Client: The target is an acyl carrier protein from Rhodobacterales, and the binder is a nanobody; both chains are numbered sequentially.
Target sequence: MSSIATITTSIAKVRSDLDPEWLEPDTRMRADLGLTSIDLLNVLALVTQSIGKKIMYEPLLLPEGKPRAELTIGELAAFVDDNLDAAEPDVVAM
Starting nanobody, the first reference: QVQLQESGGGLVQAGGSLRLSCAASGNSFGTQPLGWYRQAPGKEREFVAAIINEDYTRYADSVKGRFTISRDNAKNTVYLQMNSLKPEDTAVYYCASPNKKYWGQGTQVTVSS

Here is the predicted structure of the unmutated complex.
């Protein structure tokens, strides 16, 4: 399952009124979907669980120590992909 | 707990327009996202358009610029305005709730060349 698919599926588990098929990489989590900060944290927890690897989201969520105002599905997917490629997947070693 | 009923299908010449309606009944309607799908003979059902909220809608690439999805919360109805219709738009059109939990019965759209 691609990172985009994992993320859209995780969003739909947090928000049952959202269908993964209706979400795209440029979809903005706050402005378009109305996700709260708590919703986003739950989404990230589900993504981590689905991948089976710890991903350190602080650089994504707090660039230079400051909360970002917005996050797209594509930005999250790119971050997840970068962290899987760079850090060697732990899921296979389980 | 949600019942969906499509209407507005019919026969139309290529280049023409048609407006489909999806009337919802049951639980809380006006805030729930809905989507349109279509199934041509011998093909799998495919996504057409969705309305997530008043300011956020999605369209399949094949219908962008020609189809517009909208909602009238007072009437518990979602519309699909279909313009510049092509023979390849011929299909049974279905509305569905999120994650395809509930489907309508479908309405036939036939576009003649």
């Amino acid at each position: 399952m691609s990172s985009i698919a994992t993320i859209t599926t995780s969003i739909a588990k947090v928000r049952s009124d959202l269908d993964p098929e209706w979400l795209e990489p440029d979809t903005r989590m706050r402005a378009d979907l109305g996700l709260t900060s708590i919703d986003l944290l739950n989404v990230l927890a589900l993504v981590t669980q689905s991948i089976g690897k710890k991903i350190m989201y602080e650089p994504l969520l707090l660039p230079e120590g400051k909360p970002r105002a917005e996050l797209t599905i594509g930005e999250l997917a790119a971050f997840v992909d970068d962290n899987l490629d760079a850090a060697e997947p732990d899921v296979v070693a389980m | 707990q949600v019942q969906l009923q499509e209407s507005g299908g019919g026969l139309v010449q290529a280049g023409g327009s048609l407006r489909l309606s999806c009337a919802a009944s049951g639980n809380s309607f006006g805030t729930q996202p809905l989507g349109w799908y279509r199934q041509a003979p011998g093909k799998e059902r495919e996504f057409v358009a969705a309305i997530i909220n008043e300011d956020y809608t999605r369209y399949a690439d094949s219908v962008k610029g020609r189809f517009t999805i909208s909602r009238d919360n007072a009437k518990n109805t979602v519309y699909l305005q279909m313009n510049s219709l092509k023979p390849e738009d011929t299909a049974v059109y279905y509305c569905a709730s999120p994650n395809k939990k509930y489907w309508g019965q479908g309405t036939q759209v036939t576009v003649s060349s």
Every complex discussed here is a predicted structure, and binding is judged by scoring the modelled interfaces, not by measurement. The first edit is P33V, in CDR1. What does it do?

Consultant: The P33V mutant is a far poorer predicted binder than the reference. In the reference, the binder's Pro33 packs against the target's Asp17, in a loop, and Trp22, in a helix. With Val33 the model no longer settles on a reliable placement, so there are no new contacts to read. Both side chains are nonpolar and similar in size, so simple chemistry doesn't explain the drop. The starting design stays the reference.

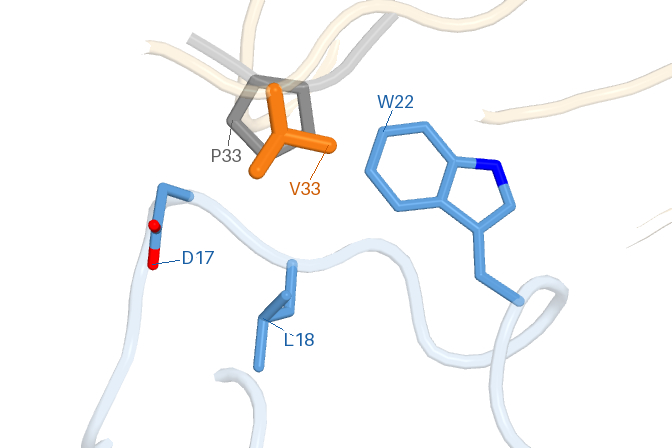
Close-up of P33V, with the old side chain in gray, the new one in orange and the target's Asp17, Leu18 and Trp22 in blue. Each close-up shows one of several predicted models, with close polar atoms joined by dashes; the discussion ignores those that don't recur across predictions.

Client: Next is P98S, in CDR3. How does that mutant compare?

Consultant: Predicted affinity is far lower, and the reference is unchanged. The binder's Pro98 also rests on the target's Asp17 and Trp22, so it shares a patch with Pro33. Ser98 is smaller and polar, but its mutant has no dependable pose. The contacts therefore show what the proline was doing, not why the serine fails to replace it.

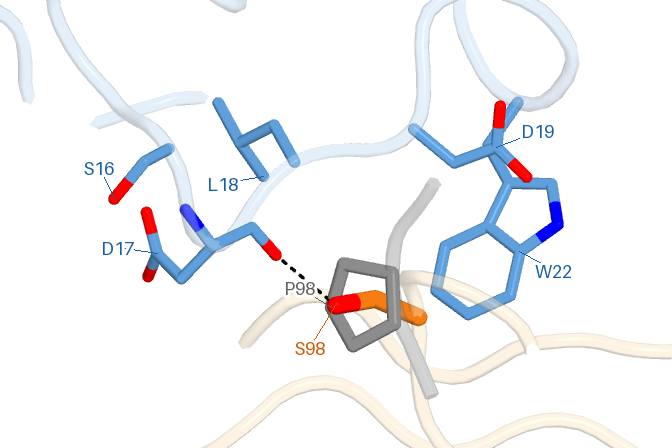
Close-up of P98S, with the target's Ser16, Asp17, Leu18, Asp19 and Trp22.

Client: Now three edits at once: G35Y in CDR1, Y56F in CDR2 and P98F in CDR3.

Consultant: This triple mutant is a far poorer predicted binder, so the reference stays. Before the edits, the binder's Gly35 only just reaches the target's Trp22. Tyr56 hydrogen-bonds to Thr27 and packs on Thr27, Asp32 and Leu33, while Pro98 covers Asp17 and Trp22. None of the three new side chains is placed reliably. Two of the edits add considerable bulk, which may crowd the interface, but that is an inference, and the edits can't be told apart here.

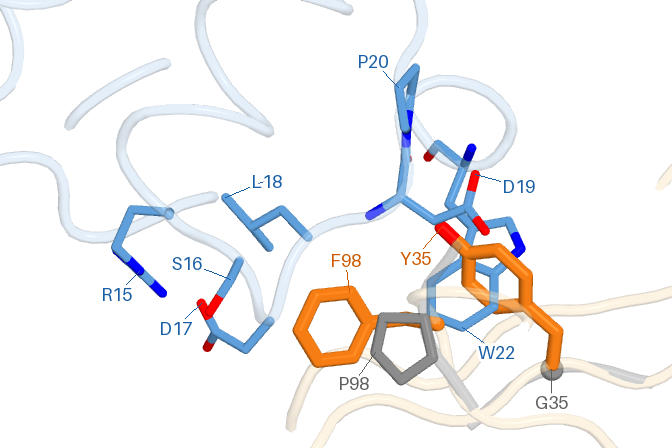
Close-up of P98F and G35Y, the mutant laid onto the earlier design's pose, with the target's Asp17, Leu18, Asp19 and Trp22 among the residues drawn.

Client: And P33I, R58K and P98L together, one edit in each CDR?

Consultant: Again the prediction is far worse, and nothing carries forward. The binder's Arg58, in CDR2, starts out packed on the target's Trp22 and Glu24, with salt bridges to Glu24 and Asp26. Lysine keeps the positive charge, so loss of charge is not the explanation. The two prolines, at 33 and 98, both give up their place on Asp17 and Trp22 to larger nonpolar side chains. No trustworthy pose emerges, so the blame can't be divided among the three.

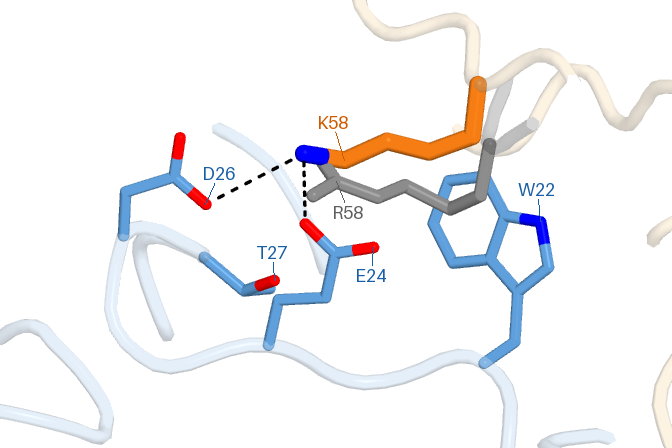
Close-up of R58K, with the target's Trp22, Glu24, Asp26 and Thr27.

Client: What about N99L, a single edit in CDR3?

Consultant: Predicted affinity is about the same, so the reference stays as it is. The binder's Asn99 makes a hydrogen bond to the target's Asp19 through its backbone, and Leu99 keeps it. The new side chain also packs on Ser16, Asp19 and Pro20. Because the hydrogen bond comes from the backbone, it plausibly tolerates a change of side chain, and the extra packing brings no clear predicted gain.

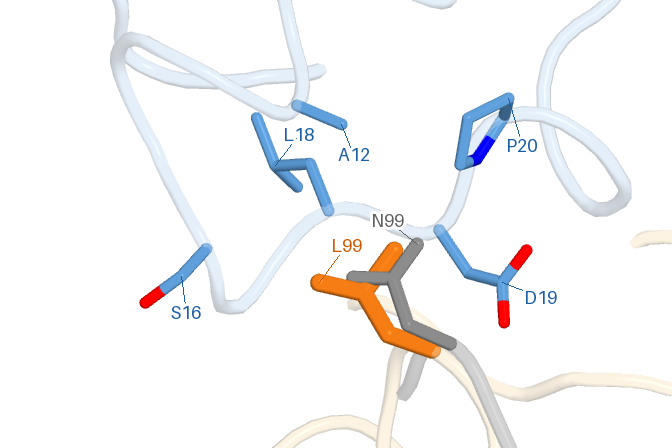
Close-up of N99L, with the target's Ala12, Ser16, Leu18, Asp19 and Pro20.

Client: Back to position 98, this time with P98D.

Consultant: This mutant is a better predicted binder and becomes the new reference. The direct contacts don't explain it. Pro98 packed on the target's Asp17 and Trp22, whereas Asp98 makes only slight contact with Ser16 and Asp17, and a second acid near Asp17 would not be expected to help.

The changes elsewhere are mixed. On the binder, Pro33 and Ile52 now pack on the target's Leu18, and Tyr37 hydrogen-bonds to Asp19. In exchange, Tyr37 loses its hydrogen bond to Glu21, Tyr56 its packing on Leu33, and Asn99 its backbone hydrogen bond to Asp19. The gain may come from this resettling, but the model doesn't prove it.

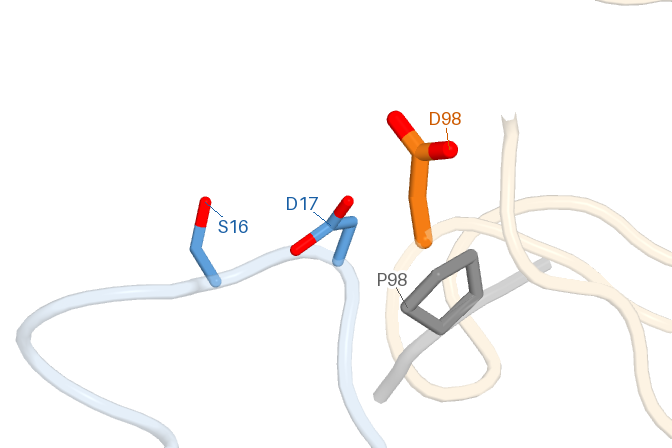
Close-up of P98D, the old binder laid onto the new pose, with the target's Ser16 and Asp17.

Client: With Asp98 in place, the next edit is I52L, in CDR2.

Consultant: I52L is a poorer predicted binder, so Ile52 stays. The result is subtle, because Ile52 and Leu52 both pack on the target's Leu18 and Trp22. The mutant even gains a hydrogen bond between the backbones of the binder's Asn99 and the target's Asp17. The two side chains are the same size and differ only in where they branch, so shape may matter here, but the listed contacts don't show how.

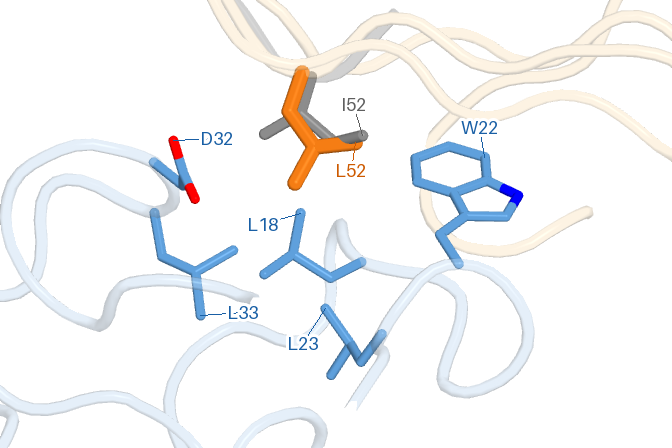
Close-up of I52L, with the target's Leu18, Trp22, Leu23, Asp32 and Leu33.

Client: Now a pair in CDR2: Y56F with R58V.

Consultant: Predicted affinity is higher, and both edits carry forward into a new reference. Phe56 keeps the packing on the target's Thr27 and Asp32 but gives up the hydrogen bond to Thr27. The change at 58 is more drastic. Arg58 had salt bridges to Glu24 and Asp26, a hydrogen bond to Thr27 and packing on Glu24; Val58 has none of these and packs on Trp22 instead. A nonpolar side chain suits that large aromatic ring, which may offset the lost charge pairs. The pair was changed together, so neither edit can claim the gain.

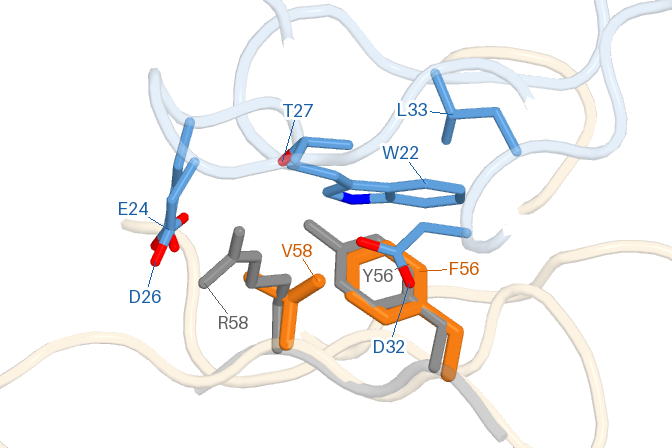
Close-up of Y56F and R58V, with the target's Trp22, Glu24, Asp26, Thr27, Asp32 and Leu33.

Client: Larger aromatics next: G35W in CDR1 and I52F in CDR2.

Consultant: That mutant is predicted to bind far worse, and the reference holds. The binder's Gly35 sits at the edge of the target's Trp22 with hardly any contact, while Ile52 now packs on Leu18, Trp22 and Leu33. Neither replacement has a dependable position in the model. Both are much bulkier than what they replace, so crowding is a reasonable inference, though not one that separates the two edits.

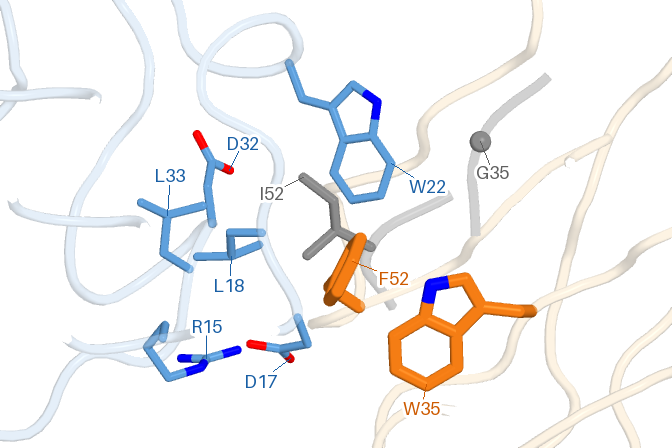
Close-up of I52F and G35W, with the target's Asp17, Leu18, Trp22, Asp32 and Leu33 among the residues drawn.

Client: Then P33I, A50K and D98F, across all three CDRs?

Consultant: Far lower predicted affinity, and no change of reference. The binder's Pro33 packs on the target's Asp17, Leu18 and Trp22, Ala50 in CDR2 packs on Trp22, and Asp98 lies lightly near Ser16 and Asp17. The model gives no firm placement for any of the replacements. A charged lysine looks badly matched to Trp22, which may contribute, but the other two edits are just as open to suspicion.

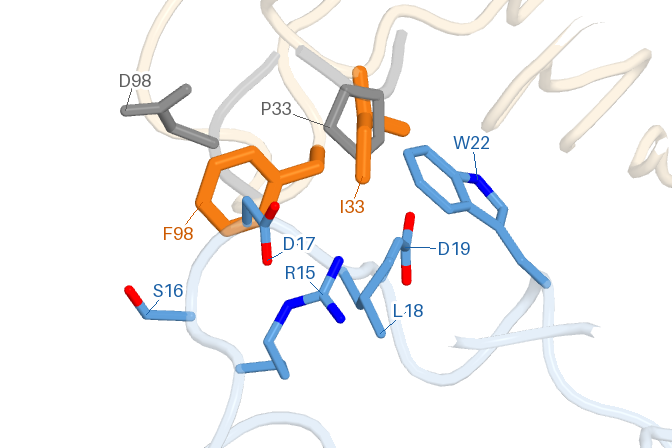
Close-up of P33I and D98F, the mutant laid onto the earlier design's pose, with the target's Ser16, Asp17, Leu18, Asp19 and Trp22 among the residues drawn.

Client: P33V comes up again, alone, but on the current reference.

Consultant: It is once more a far poorer predicted binder, and Pro33 remains. This time the pose can be read. Val33 still packs on the target's Asp17 and Trp22 but loses Leu18. Elsewhere on the binder, Tyr37 loses hydrogen bonds to Asp19 and Trp22, and Lys100 loses its salt bridge with Glu21. Phe56 gains packing on Leu33. The losses outnumber the gain, which fits the direction of the result, but counting contacts doesn't establish a cause.

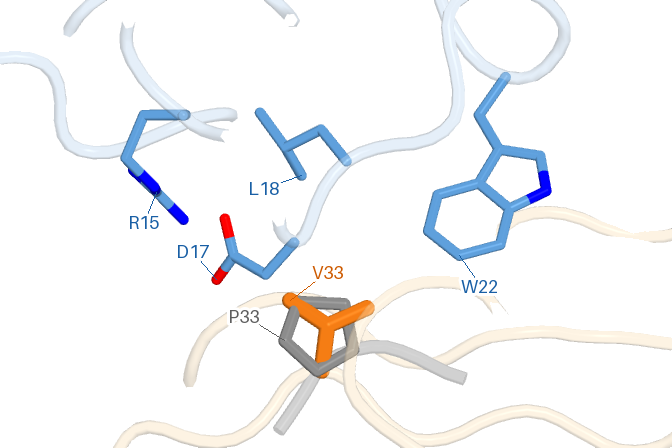
Close-up of P33V on the current reference, with the target's Arg15, Asp17, Leu18 and Trp22.

Client: What if F56Y restores the tyrosine, alongside Y59L, also in CDR2?

Consultant: There is no real change in predicted affinity, and the reference stays. Tyr56 recovers its hydrogen bond to the target's Thr27 and keeps the packing on Thr27 and Asp32. The binder's Tyr59 had only a marginal contact with Glu24, and Leu59 has no lasting one. The hydrogen bond to Thr27 thus seems to add little, although Y59L could be masking a small effect.

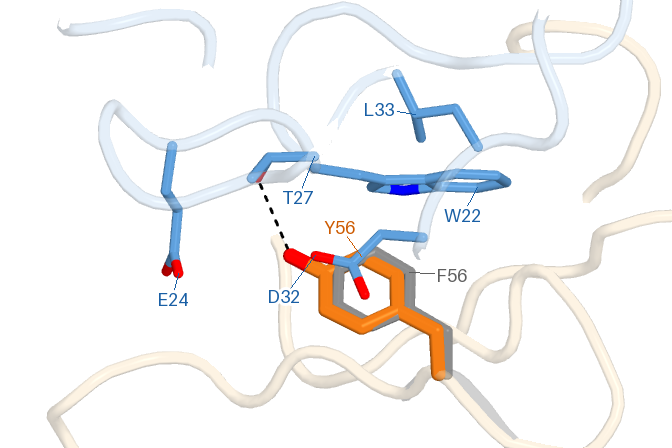
Close-up of F56Y, with the target's Trp22, Glu24, Thr27, Asp32 and Leu33.

Client: Next, G35L with Y59F.

Consultant: The double mutant is a far poorer predicted binder, so neither edit is kept. Both original residues are peripheral: the binder's Gly35 grazes the target's Trp22, and Tyr59 grazes Glu24. The mutant's pose is too uncertain to show what replaces those touches. Y59F only removes a hydroxyl group, so the added bulk at 35 is the likelier problem, though this mutant doesn't isolate it.

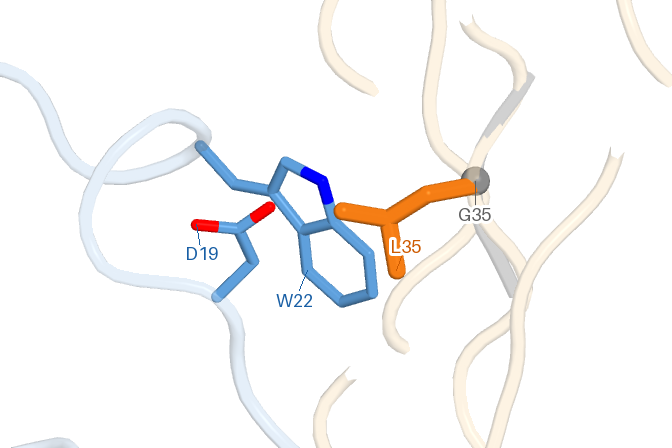
Close-up of G35L, the mutant laid onto the earlier design's pose, with the target's Asp19 and Trp22.

Client: And I52G together with V58I, both in CDR2?

Consultant: Predicted affinity falls a long way, and the reference is unchanged. The binder's Ile52 packs on the target's Leu18, Trp22 and Leu33, and Val58 packs on Trp22. Glycine has no side chain to cover those three residues, which probably hurts. Isoleucine at 58 is a milder change, but with no reliable pose its share remains unknown.

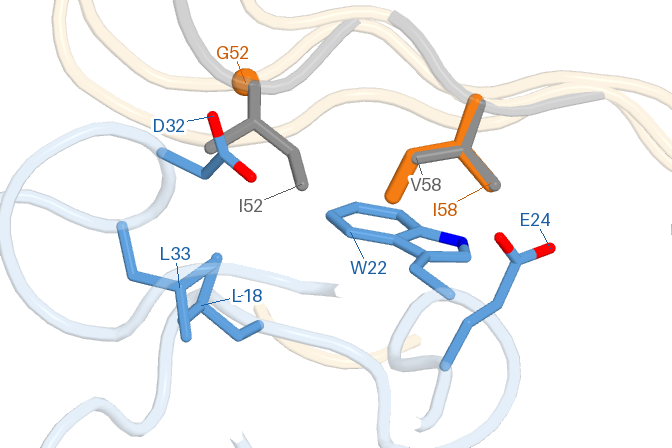
Close-up of I52G and V58I, the mutant laid onto the earlier design's pose, with the target's Leu18, Trp22, Glu24, Asp32 and Leu33.

Client: Now P33V returns with company: A50V and N53H, both in CDR2.

Consultant: This triple mutant is a better predicted binder, and all three edits enter the new reference. Val33 again packs on the target's Asp17 and Trp22 without Leu18. Val50 stays on Trp22, as Ala50 did, but with a larger nonpolar side chain. Asn53 used its side chain to hydrogen-bond to the backbone of Asp32; His53 instead packs on Asp32, Leu33 and Gly34.

Phe56 also gains Leu33, and Asp98 now packs on Asp17 despite their like charges. Tyr37 again loses its hydrogen bonds to Asp19 and Trp22, and Asn99 loses its packing on Leu18. Broader packing by CDR2 may be what helps. P33V alone did badly on the previous reference, so its partners appear to make it acceptable, but which one matters is unresolved.

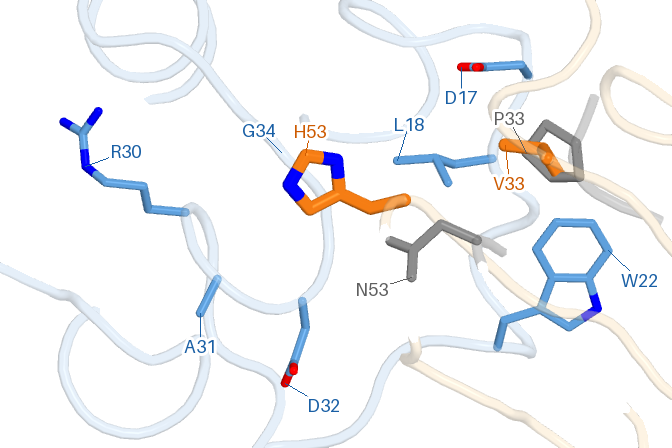
Close-up of P33V and N53H, with the target's Asp17, Leu18, Trp22, Arg30, Ala31, Asp32 and Gly34.

Client: And I52L, D98R and N99Y on top of that?

Consultant: That is a far poorer predicted binder, and the reference stands. The binder's Ile52 covers the target's Leu18, Trp22 and Leu33, Asp98 packs on Asp17, and Asn99 packs on Asp17, Asp19 and Trp22. An arginine facing Asp17 looks attractive on charge alone, yet the mutant yields no dependable pose. I52L was already unfavorable by itself on an earlier reference; the contributions of the other two edits can't be separated.

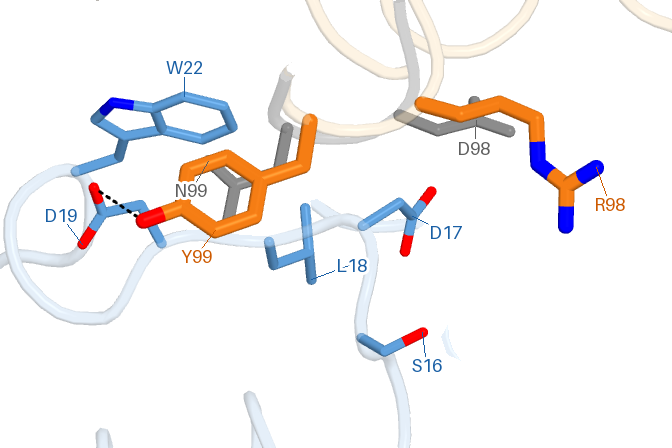
Close-up of N99Y and D98R, with the target's Ser16, Asp17, Leu18, Asp19 and Trp22.

Client: Which design is the overall best, and what does this target want from a binder?

Consultant: The best is the reference that came from P33V, A50V and N53H, which also carries P98D, Y56F and R58V. It is a far better predicted binder than the starting design.
Best design: QVQLQESGGGLVQAGGSLRLSCAASGNSFGTQVLGWYRQAPGKEREFVAVIIHEDFTVYADSVKGRFTISRDNAKNTVYLQMNSLKPEDTAVYYCASDNKKYWGQGTQVTVSS

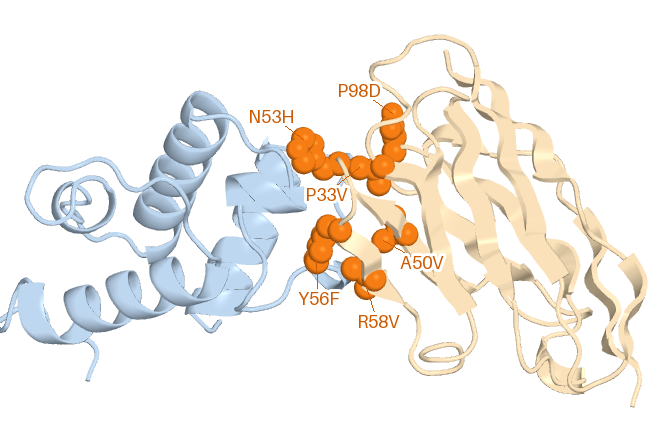
The whole final complex, with the target in pale blue, the binder in pale orange and the side chains that differ from the start as orange spheres.

The predictions favor a mostly nonpolar surface built around the target's Trp22. On the binder, Val33, Phe47, Val50, Ile52 and Val58 all pack there, and Ile52 extends to Leu18 and Leu33. Position 52 looks exacting: leucine alone is predicted to be worse, and phenylalanine and glycine each fail in combinations.

Beside that patch, positions 53 and 56 favor side chains that lie against Thr27, Asp32 and Leu33. His53 and Phe56 do this in the best design, though Tyr56 seems nearly as good. At 58, valine's nonpolar contact appears to be worth more than arginine's salt bridges, with the caution that it arrived together with Y56F.

Position 98 favors aspartate over proline, for reasons the contacts don't reveal; serine is predicted to be much worse, and the mutants carrying phenylalanine, leucine or arginine there also do badly. Position 99 accepts leucine in the starting design, while tyrosine is tested only within a failing combination.

The predictions advise against bulk at Gly35, where tyrosine, tryptophan and leucine all appear in far poorer mutants, though never alone. They also give no support for lysine at 50, again seen only in combination. Position 33 depends on its surroundings: keep proline unless the CDR2 changes at 50 and 53 come with valine.